Q: What surface does this nanobody cover on its target, a Velvet domain-containing protein from Stachybotrys?

Target: MPSASIVRQPPHRAPLNAPMSPQPSVELRVRNSQANAYYFCMAVLVDVHGQVIDKGLAGDNMPGGVAGRRSGNRTPITFEFVDLEVGVVCHCAIRIDIYLMDQTGSNLVAQVTTRDIEVCNN

Starting nanobody: EVQLVESGGGLVQPGGSLRLSCAASGVTSDTAIMGWFRQAPGKGREFVATHFSGERFSRTNYADSVKGRFTISRDNAGNSVYLQMNSLRAEDTAVYYCLFISDIVGGRIRIFTYWGQGTQVTVSS

Predicted complex (target, then binder):
């Protein structure tokens, strides 16, 4: 069973309409035999109740996964974000939904949420 | 309602080149993944290349088996994706399927996946 974790958390406080620093990073650990498959993720902004804040997140929110060096019977697949911005004043978090793509379509295989982020007007 | 039209397949000798095209219609999202999977006889569909287009940034991903030989690109309008295939080998013989994945339809956050009908690429001497 694949497991996902946040490798780099976003900042506790982030600017409105500007790239956050640091950008989050997520790791999915898969069996070595599954490491050649295509994985991608989708980042969405969620409020304190877990409800999606529609169009609240801008930037490259659907990165593909990059396989790293295998470790034992598992291979890390890393999803790096580079330019995410939050476009609303909020107390929120980023939920990352991770998909495996096969001939039946995009299949959700993991879901992780960052720590809370406070986004303030400058 | 997204429709994908593939073209550019054919027969080519080893070491040759082909360029595949895929035009999407009915697209309403500024953010989408387009790309290519392929299916050789008797095998499952395998990943070839993808292009993500976001509001400010784009990214490409390639299967290890095609890195350095294949190049994915996308037109400025974002409705067409291309796969330039160079240094073709017999093992590249497959039906190539265009792929479209959208993260937003009508203001809702949903993943929608669409496939083309495929175009045959045959690499044979």
């Amino acid at each position: 069973m694949p497991s996902a974790s946040i490798v780099r958390q976003p900042p506790h406080r982030a600017p409105l309409n500007a790239p956050m620093s640091p950008q989050p990073s997520v790791e999915l650990r898969v069996r070595n035999s599954q490491a050649n498959a295509y994985y991608f993720c989708m980042a969405v902004l969620v409020d304190v109740h877990g409800q999606v804040i529609d169009k609240g997140l801008a930037g490259d929110n659907m990165p593909g996964g990059v396989a790293g060096r295998r470790s034992g019977n598992r291979t890390p697949i890393t999803f790096e974000f580079v330019d995410l911005e939050v476009g609303v004043v909020c107390h929120c978090a980023i939920r990352i939904d991770i998909y495996l793509m096969d001939q039946t379509g995009s299949n959700l295989v993991a879901q992780v949420t960052t720590r809370d982020i406070e986004v303030c007007n400058n | 309602e997204v429709q994908l039209v593939e073209s550019g397949g054919g027969l080519v000798q080893p070491g040759g080149s082909l360029r595949l095209s895929c035009a999407a219609s009915g697209v309403t999202s500024d953010t989408a993944i387009m790309g290519w999977f392929r299916q050789a006889p008797g095998k499952g569909r395998e990943f070839v290349a993808t292009h993500f287009s976001g509001e400010r940034f784009s990214r490409t991903n390639y299967a290890d088996s095609v890195k350095g030989r294949f190049t994915i690109s996308r037109d400025n309008a974002g409705n067409s994706v291309y796969l330039q295939m160079n240094s073709l080998r017999a093992e590249d013989t497959a039906v190539y399927y265009c792929l479209f994945i959208s993260d937003i339809v009508g203001g809702r956050i949903r993943i929608f996946t669409y496939w083309g009908q495929g175009t045959q690429v045959t690499v044979s001497s």

A: It covers strands bearing the target's hydrophobic F40, M42, V44 and M101, and loops carrying Y38, M62 and the acidic D60, D83 and E85. The nanobody uses its framework and all three binding loops, CDR1 to CDR3. Numbering is sequential along each chain. All structures and binding outcomes here are computed, not measured.

Q: Does I33D leave the target bound more firmly than the starting design does?

A: No, far less firmly, by prediction. I33 in CDR1 rests against the target's F40 and M62. The mutant has no reliable pose, but burying a charge in that greasy patch is probably costly. The starting sequence remains the working design.

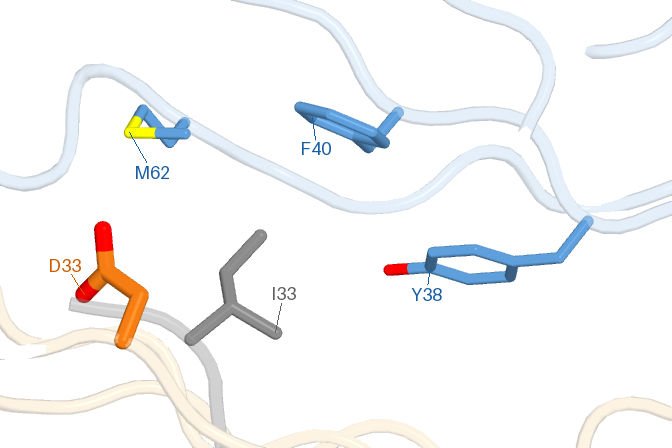
I33D beside target Y38, F40 and M62, with the old side chain gray, the new one orange and target residues blue. Here and below, any dashes link polar atoms that lie close in one sampled model; the text follows the consensus of the predictions, so the two can differ.

Q: Is the mutant with L99I and I109V worse at binding?

A: No, it is predicted to be better, and becomes the working design. In CDR3, either residue at 99 meets target M101, while V109 keeps target M42 and V44 and adds V52. The smaller valine may fit this hydrophobic surface better, though either replacement could be responsible.

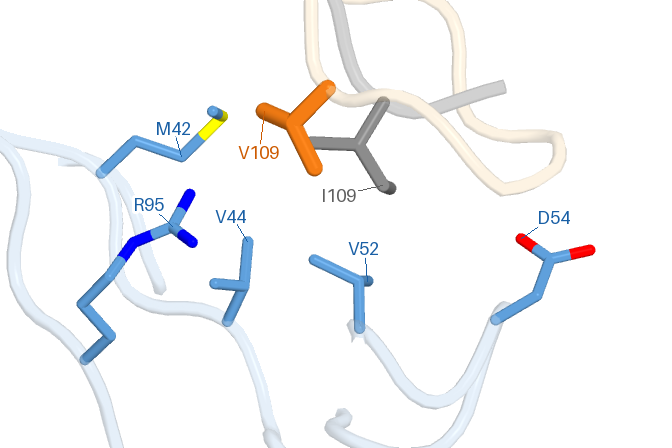
I109V among target M42, V44, V52, D54 and R95.

Q: Does the T31D and G106L mutant retain less affinity?

A: No, its computed affinity is higher, and both are kept. Position 31 in CDR1 has no steady contact before or after. In CDR3, the backbone hydrogen bond to target D54 passes from 106 to G107, and V105 gains contact with target V44. Leucine only grazes D54, so it may act by reshaping the loop.

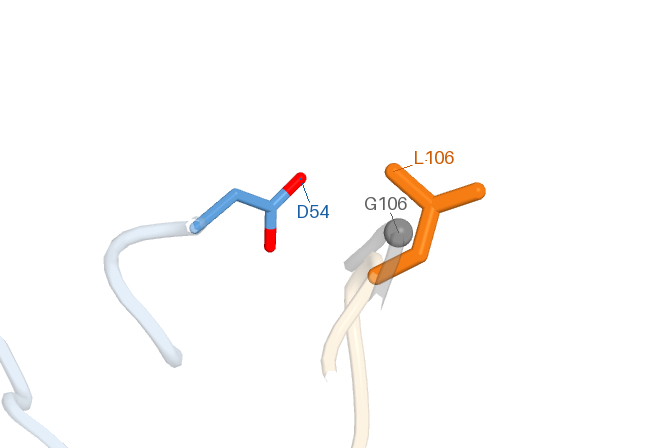
G106L near target D54.

Q: I only have budget for mutants that improve binding. Does A32T with D103A qualify?

A: It qualifies; predicted binding goes up, and both carry forward. Position 32 in CDR1 has no stable partner either way. Position 103 in CDR3 lies against target M42 and M62 in both designs, so removing a charge beside these methionines plausibly helps, although its effect is not isolated.

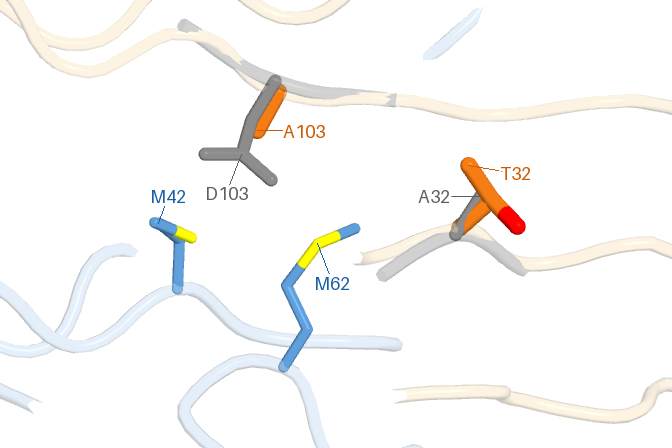
D103A and A32T with target M42 and M62.

Q: Would you expect I33L with T113L to loosen the binder's hold?

A: Yes, the modelled hold loosens, so neither is kept. L33 retains target M62 but loses F40. In CDR3, L113 still meets target M101 and G105 but lacks the hydroxyl to bond with S106. Binder T50 and A103 also lose packing against target Y38 and M62, respectively. Either replacement could be to blame.

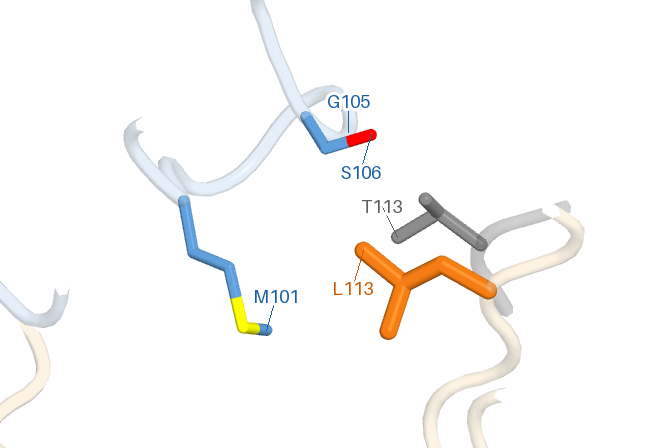
T113L beside target M101, G105 and S106.

Q: I'm thinking about D31P with V105S. Worth it?

A: Not for binding; little change is expected. P31 settles against target M62, while S105 only brushes target V44, where valine sat snugly. Binder E55 and R56 gain hydrogen bonds to the target's acidic loops, and F37 loses target Y38. Gains and losses may cancel, and the working design stands.

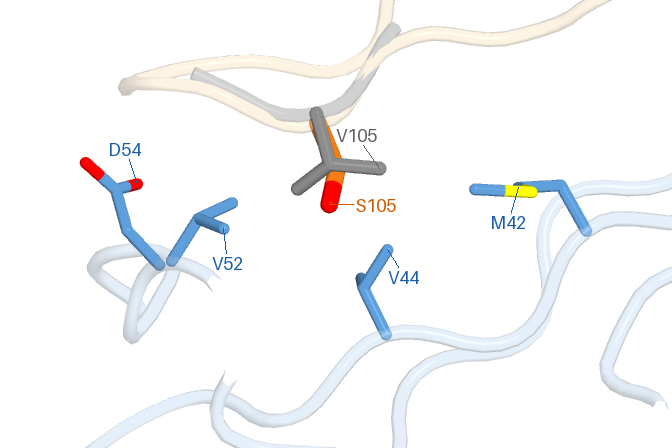
V105S near target M42, V44, V52 and D54.

Q: Does V105E with G107H leave the target bound more firmly?

A: No, less firmly in the prediction, so both are dropped. E105 touches target M42 and V44 and bonds to the K55 backbone, and H107 preserves the bond to target D54. Binder F37 loses target Y38. A carboxylate near hydrophobic residues and an aspartate may be unwelcome, or the loop may need glycine at 107.

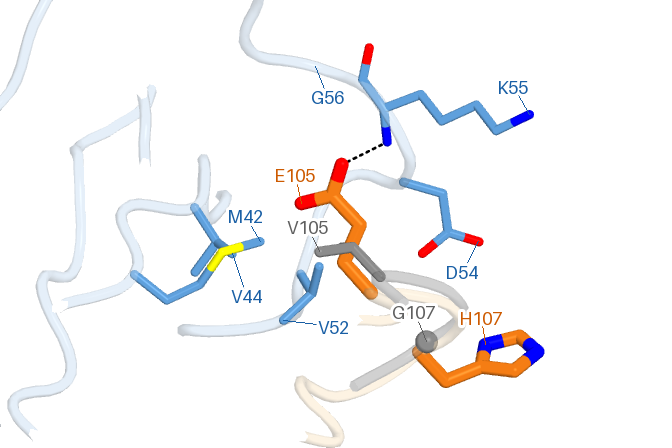
V105E and G107H with target M42, V44, D54 and K55.

Q: Is the T50Q and I99K mutant worse at binding than the working design?

A: Yes, it is predicted to be worse and is set aside. Q50 in CDR2 keeps threonine's hydrogen bond to target Y38 but loses its packing. K99 reaches target Y38 as well as M101, yet binder I33 loses target F40 and F37 loses target M101. Longer polar side chains may disturb this hydrophobic center.

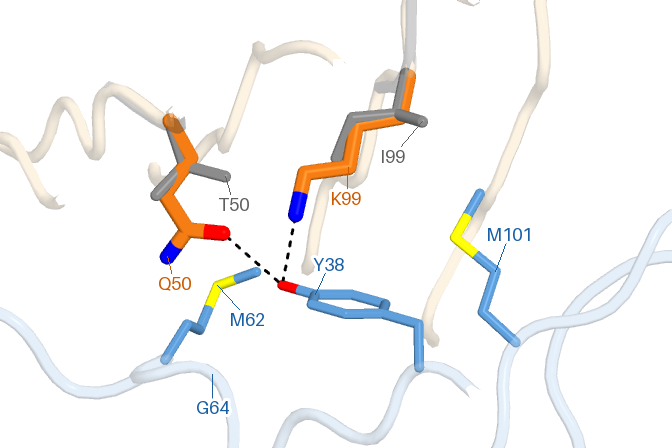
T50Q and I99K near target Y38, M62 and M101, with the old binder laid onto the new pose.

Q: Does I33L with L106I retain less affinity?

A: Yes, computed affinity falls, and neither stays. Position 106 skims target D54 either way, but L33 loses target F40 and scarcely reaches M62. Binder I111 and A103 lose those same partners, respectively. Both mutants containing I33L fare worse, suggesting that isoleucine's shape matters here.

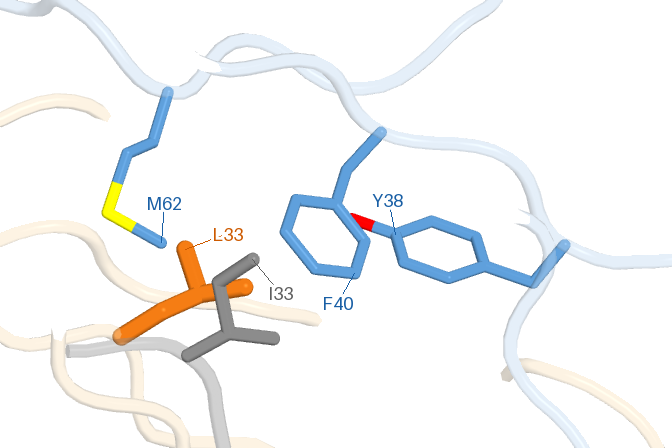
I33L beside target Y38, F40 and M62.

Q: Does I99L with L106G earn a place in my budget?

A: It doesn't; predicted binding goes down, so I99 and L106 stay. L99 still meets target M101, but binder G107 loses its backbone bond to target D54, and G106 does not take it back. Glycine may leave the loop too flexible, though this pair cannot separate the two reversions.

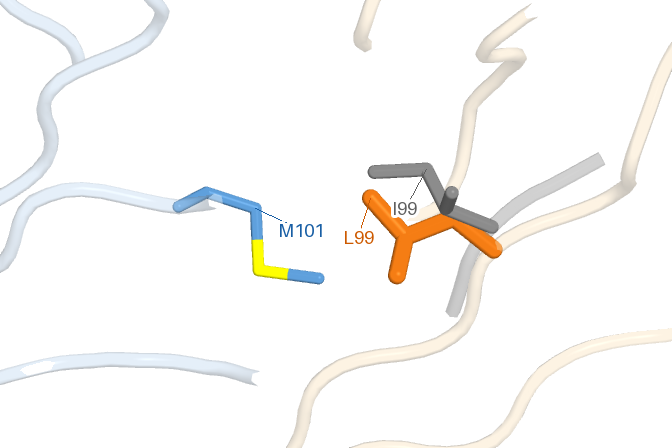
I99L beside target M101.

Q: Would you expect F57L with I99V to loosen the hold?

A: No, the modelled hold is about the same, and the working design is unchanged. In CDR2, L57 draws back from target D60 and V82, as V99 does from target M101. The binder's N61 gains contact with target Y38, which may compensate, or the weakened contacts may matter little.

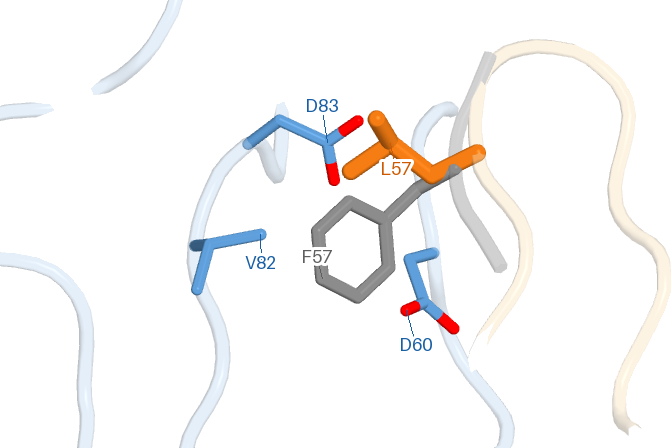
F57L near target D60, V82 and D83.

Q: What about F52N with V105T? Worth it?

A: Not for binding; no real change is expected, and neither is adopted. In CDR2, N52 trades the ring's contacts with target D60 and M62 for hydrogen bonds to Y38 and the M62 backbone. T105, shaped like valine, keeps target V44. The new bonds may offset lost packing, including some by binder F37 and A103.

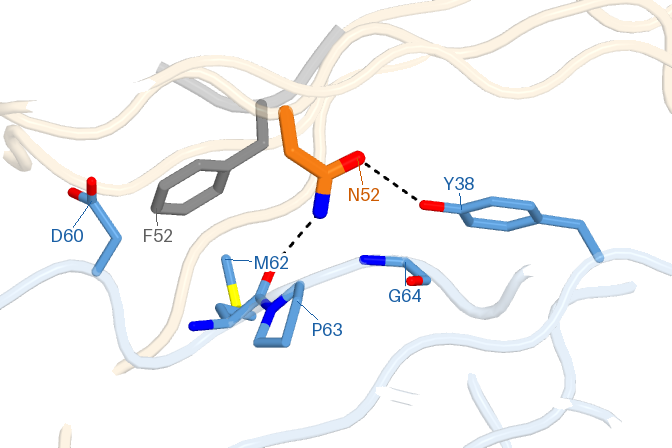
F52N among target Y38, D60, M62 and P63.

Q: Is the target bound more firmly with V105L and R108Q?

A: No, about as firmly, by prediction, so neither is carried forward. L105 adds target V52 to V44, while binder F57 loses target D60. Position 108 in CDR3 hardly reaches target V52 either way. Extra hydrophobic bulk at 105 seems to buy little.

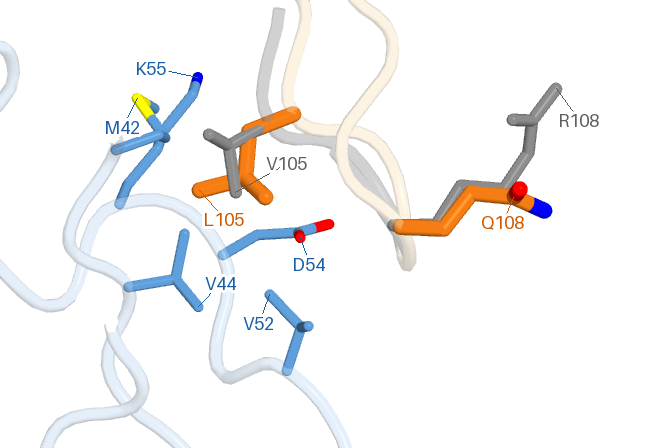
V105L and R108Q near target V44, V52 and D54.

Q: Is the D31N and I99L mutant a worse binder?

A: No, it is predicted to be equivalent, and the working design stands. N31 turns glancing contacts into hydrogen bonds with target N61 and the G59 backbone, and the binder's E55 and F57 backbones bond to target D60. L99 keeps target M101. This points to L106G behind the earlier loss, unless the new bonds mask a cost of I99L.

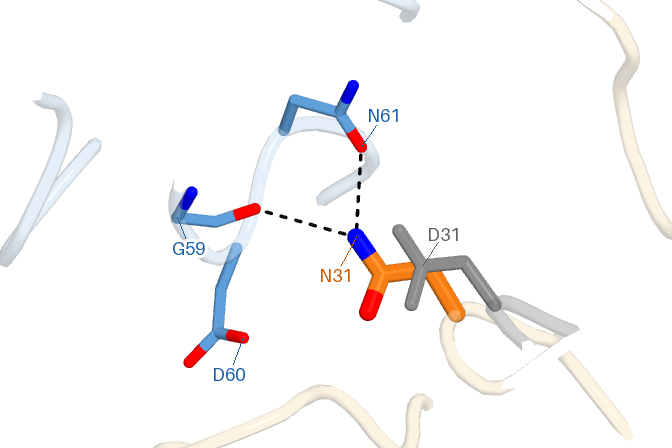
D31N beside target G59, D60 and N61.

Q: Does the G54N mutant retain less affinity?

A: No, it is predicted to hold more, and becomes the working design. G54 in CDR2 has no lasting contact, whereas asparagine hydrogen-bonds to the backbone of target G59. As the only replacement, it earns the credit, probably by anchoring CDR2 to that loop.

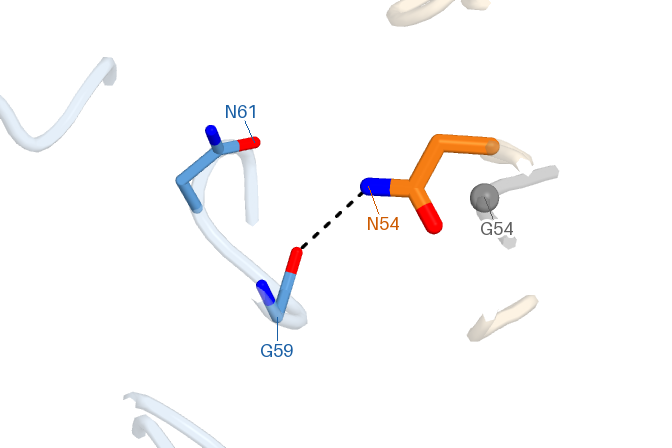
G54N near target G59 and N61.

Q: On the same budget, does R59L with A103I qualify?

A: It doesn't; computed binding goes down, and both are discarded. R59 in CDR2 forms a salt bridge with target D60 and bonds to the E80 backbone, whereas leucine merely leans on target P63. I103 keeps target M42 and M62, but binder V109 loses target V44. The lost charge pair is a likely cause, though bulk at 103 may contribute.

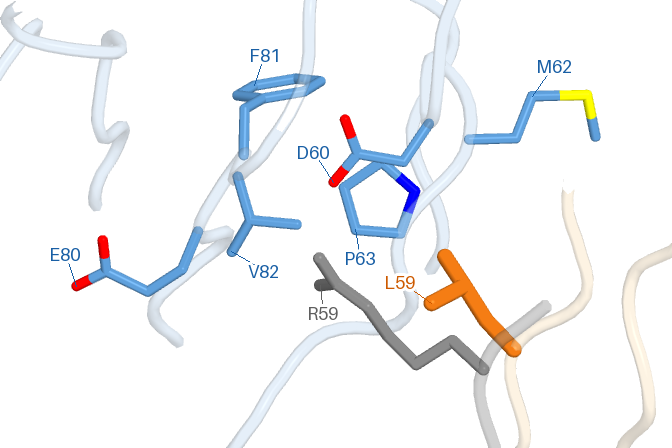
R59L among target D60, P63 and E80.

Q: Would you expect F52I with R108E to loosen the hold?

A: Yes, it is expected to loosen, so neither is kept. I52 retains target M62 and adds P63, and E108 stays at the fringe of target V52. Binder V109 gains target M42, while A103 loses target M62. These contacts do not clearly explain the decline.

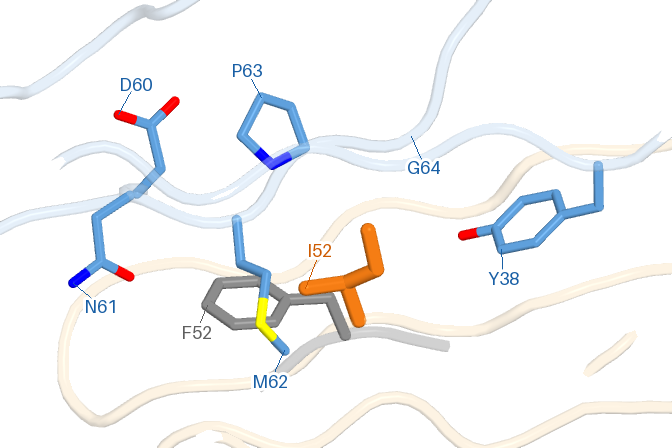
F52I near target Y38, D60, M62 and P63.

Q: Which design comes out best overall?

A: The one carrying T31D, A32T, G54N, L99I, D103A, G106L and I109V. It is predicted to bind far better than the start, with a confidently modelled interface.

Final nanobody: EVQLVESGGGLVQPGGSLRLSCAASGVTSDDTIMGWFRQAPGKGREFVATHFSNERFSRTNYADSVKGRFTISRDNAGNSVYLQMNSLRAEDTAVYYCIFISAIVLGRVRIFTYWGQGTQVTVSS

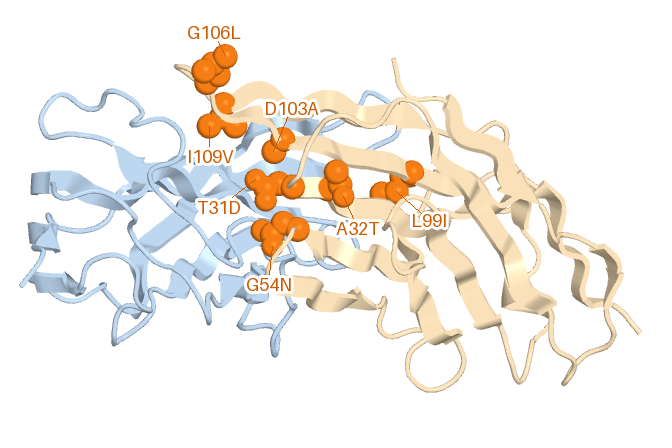
The final complex, with the target pale blue, the binder pale orange and side chains that differ from the start as orange spheres.

Q: What does this target want from a binder?

A: The predictions favor a hydrophobic center with well-fitted side chains: I33 against target F40 and M62, I101 and I111 against F40, a small uncharged residue at 103 by target M42 and M62, and valine at 109 by target V44. Binder F37, F47 and T50 surround target Y38, while W115, T113 and an aliphatic residue at 99 cover target M101.

Around that center they favor polar anchors: binder N54 to the target's G59 backbone, R59 to target D60, R56 to target D83 and E85, T113 to target S106, and the G107 backbone, next to L106, to target D54. Binder positions 31, 57 and 105 appear more tolerant, and extra contacts alone do not ensure a predicted gain.

Above all, they disfavor aspartate at 33. On the less certain evidence of paired replacements, they also disfavor leucine at 33, long polar residues at 50 and 99, glycine at 106, and removing the arginine at 59.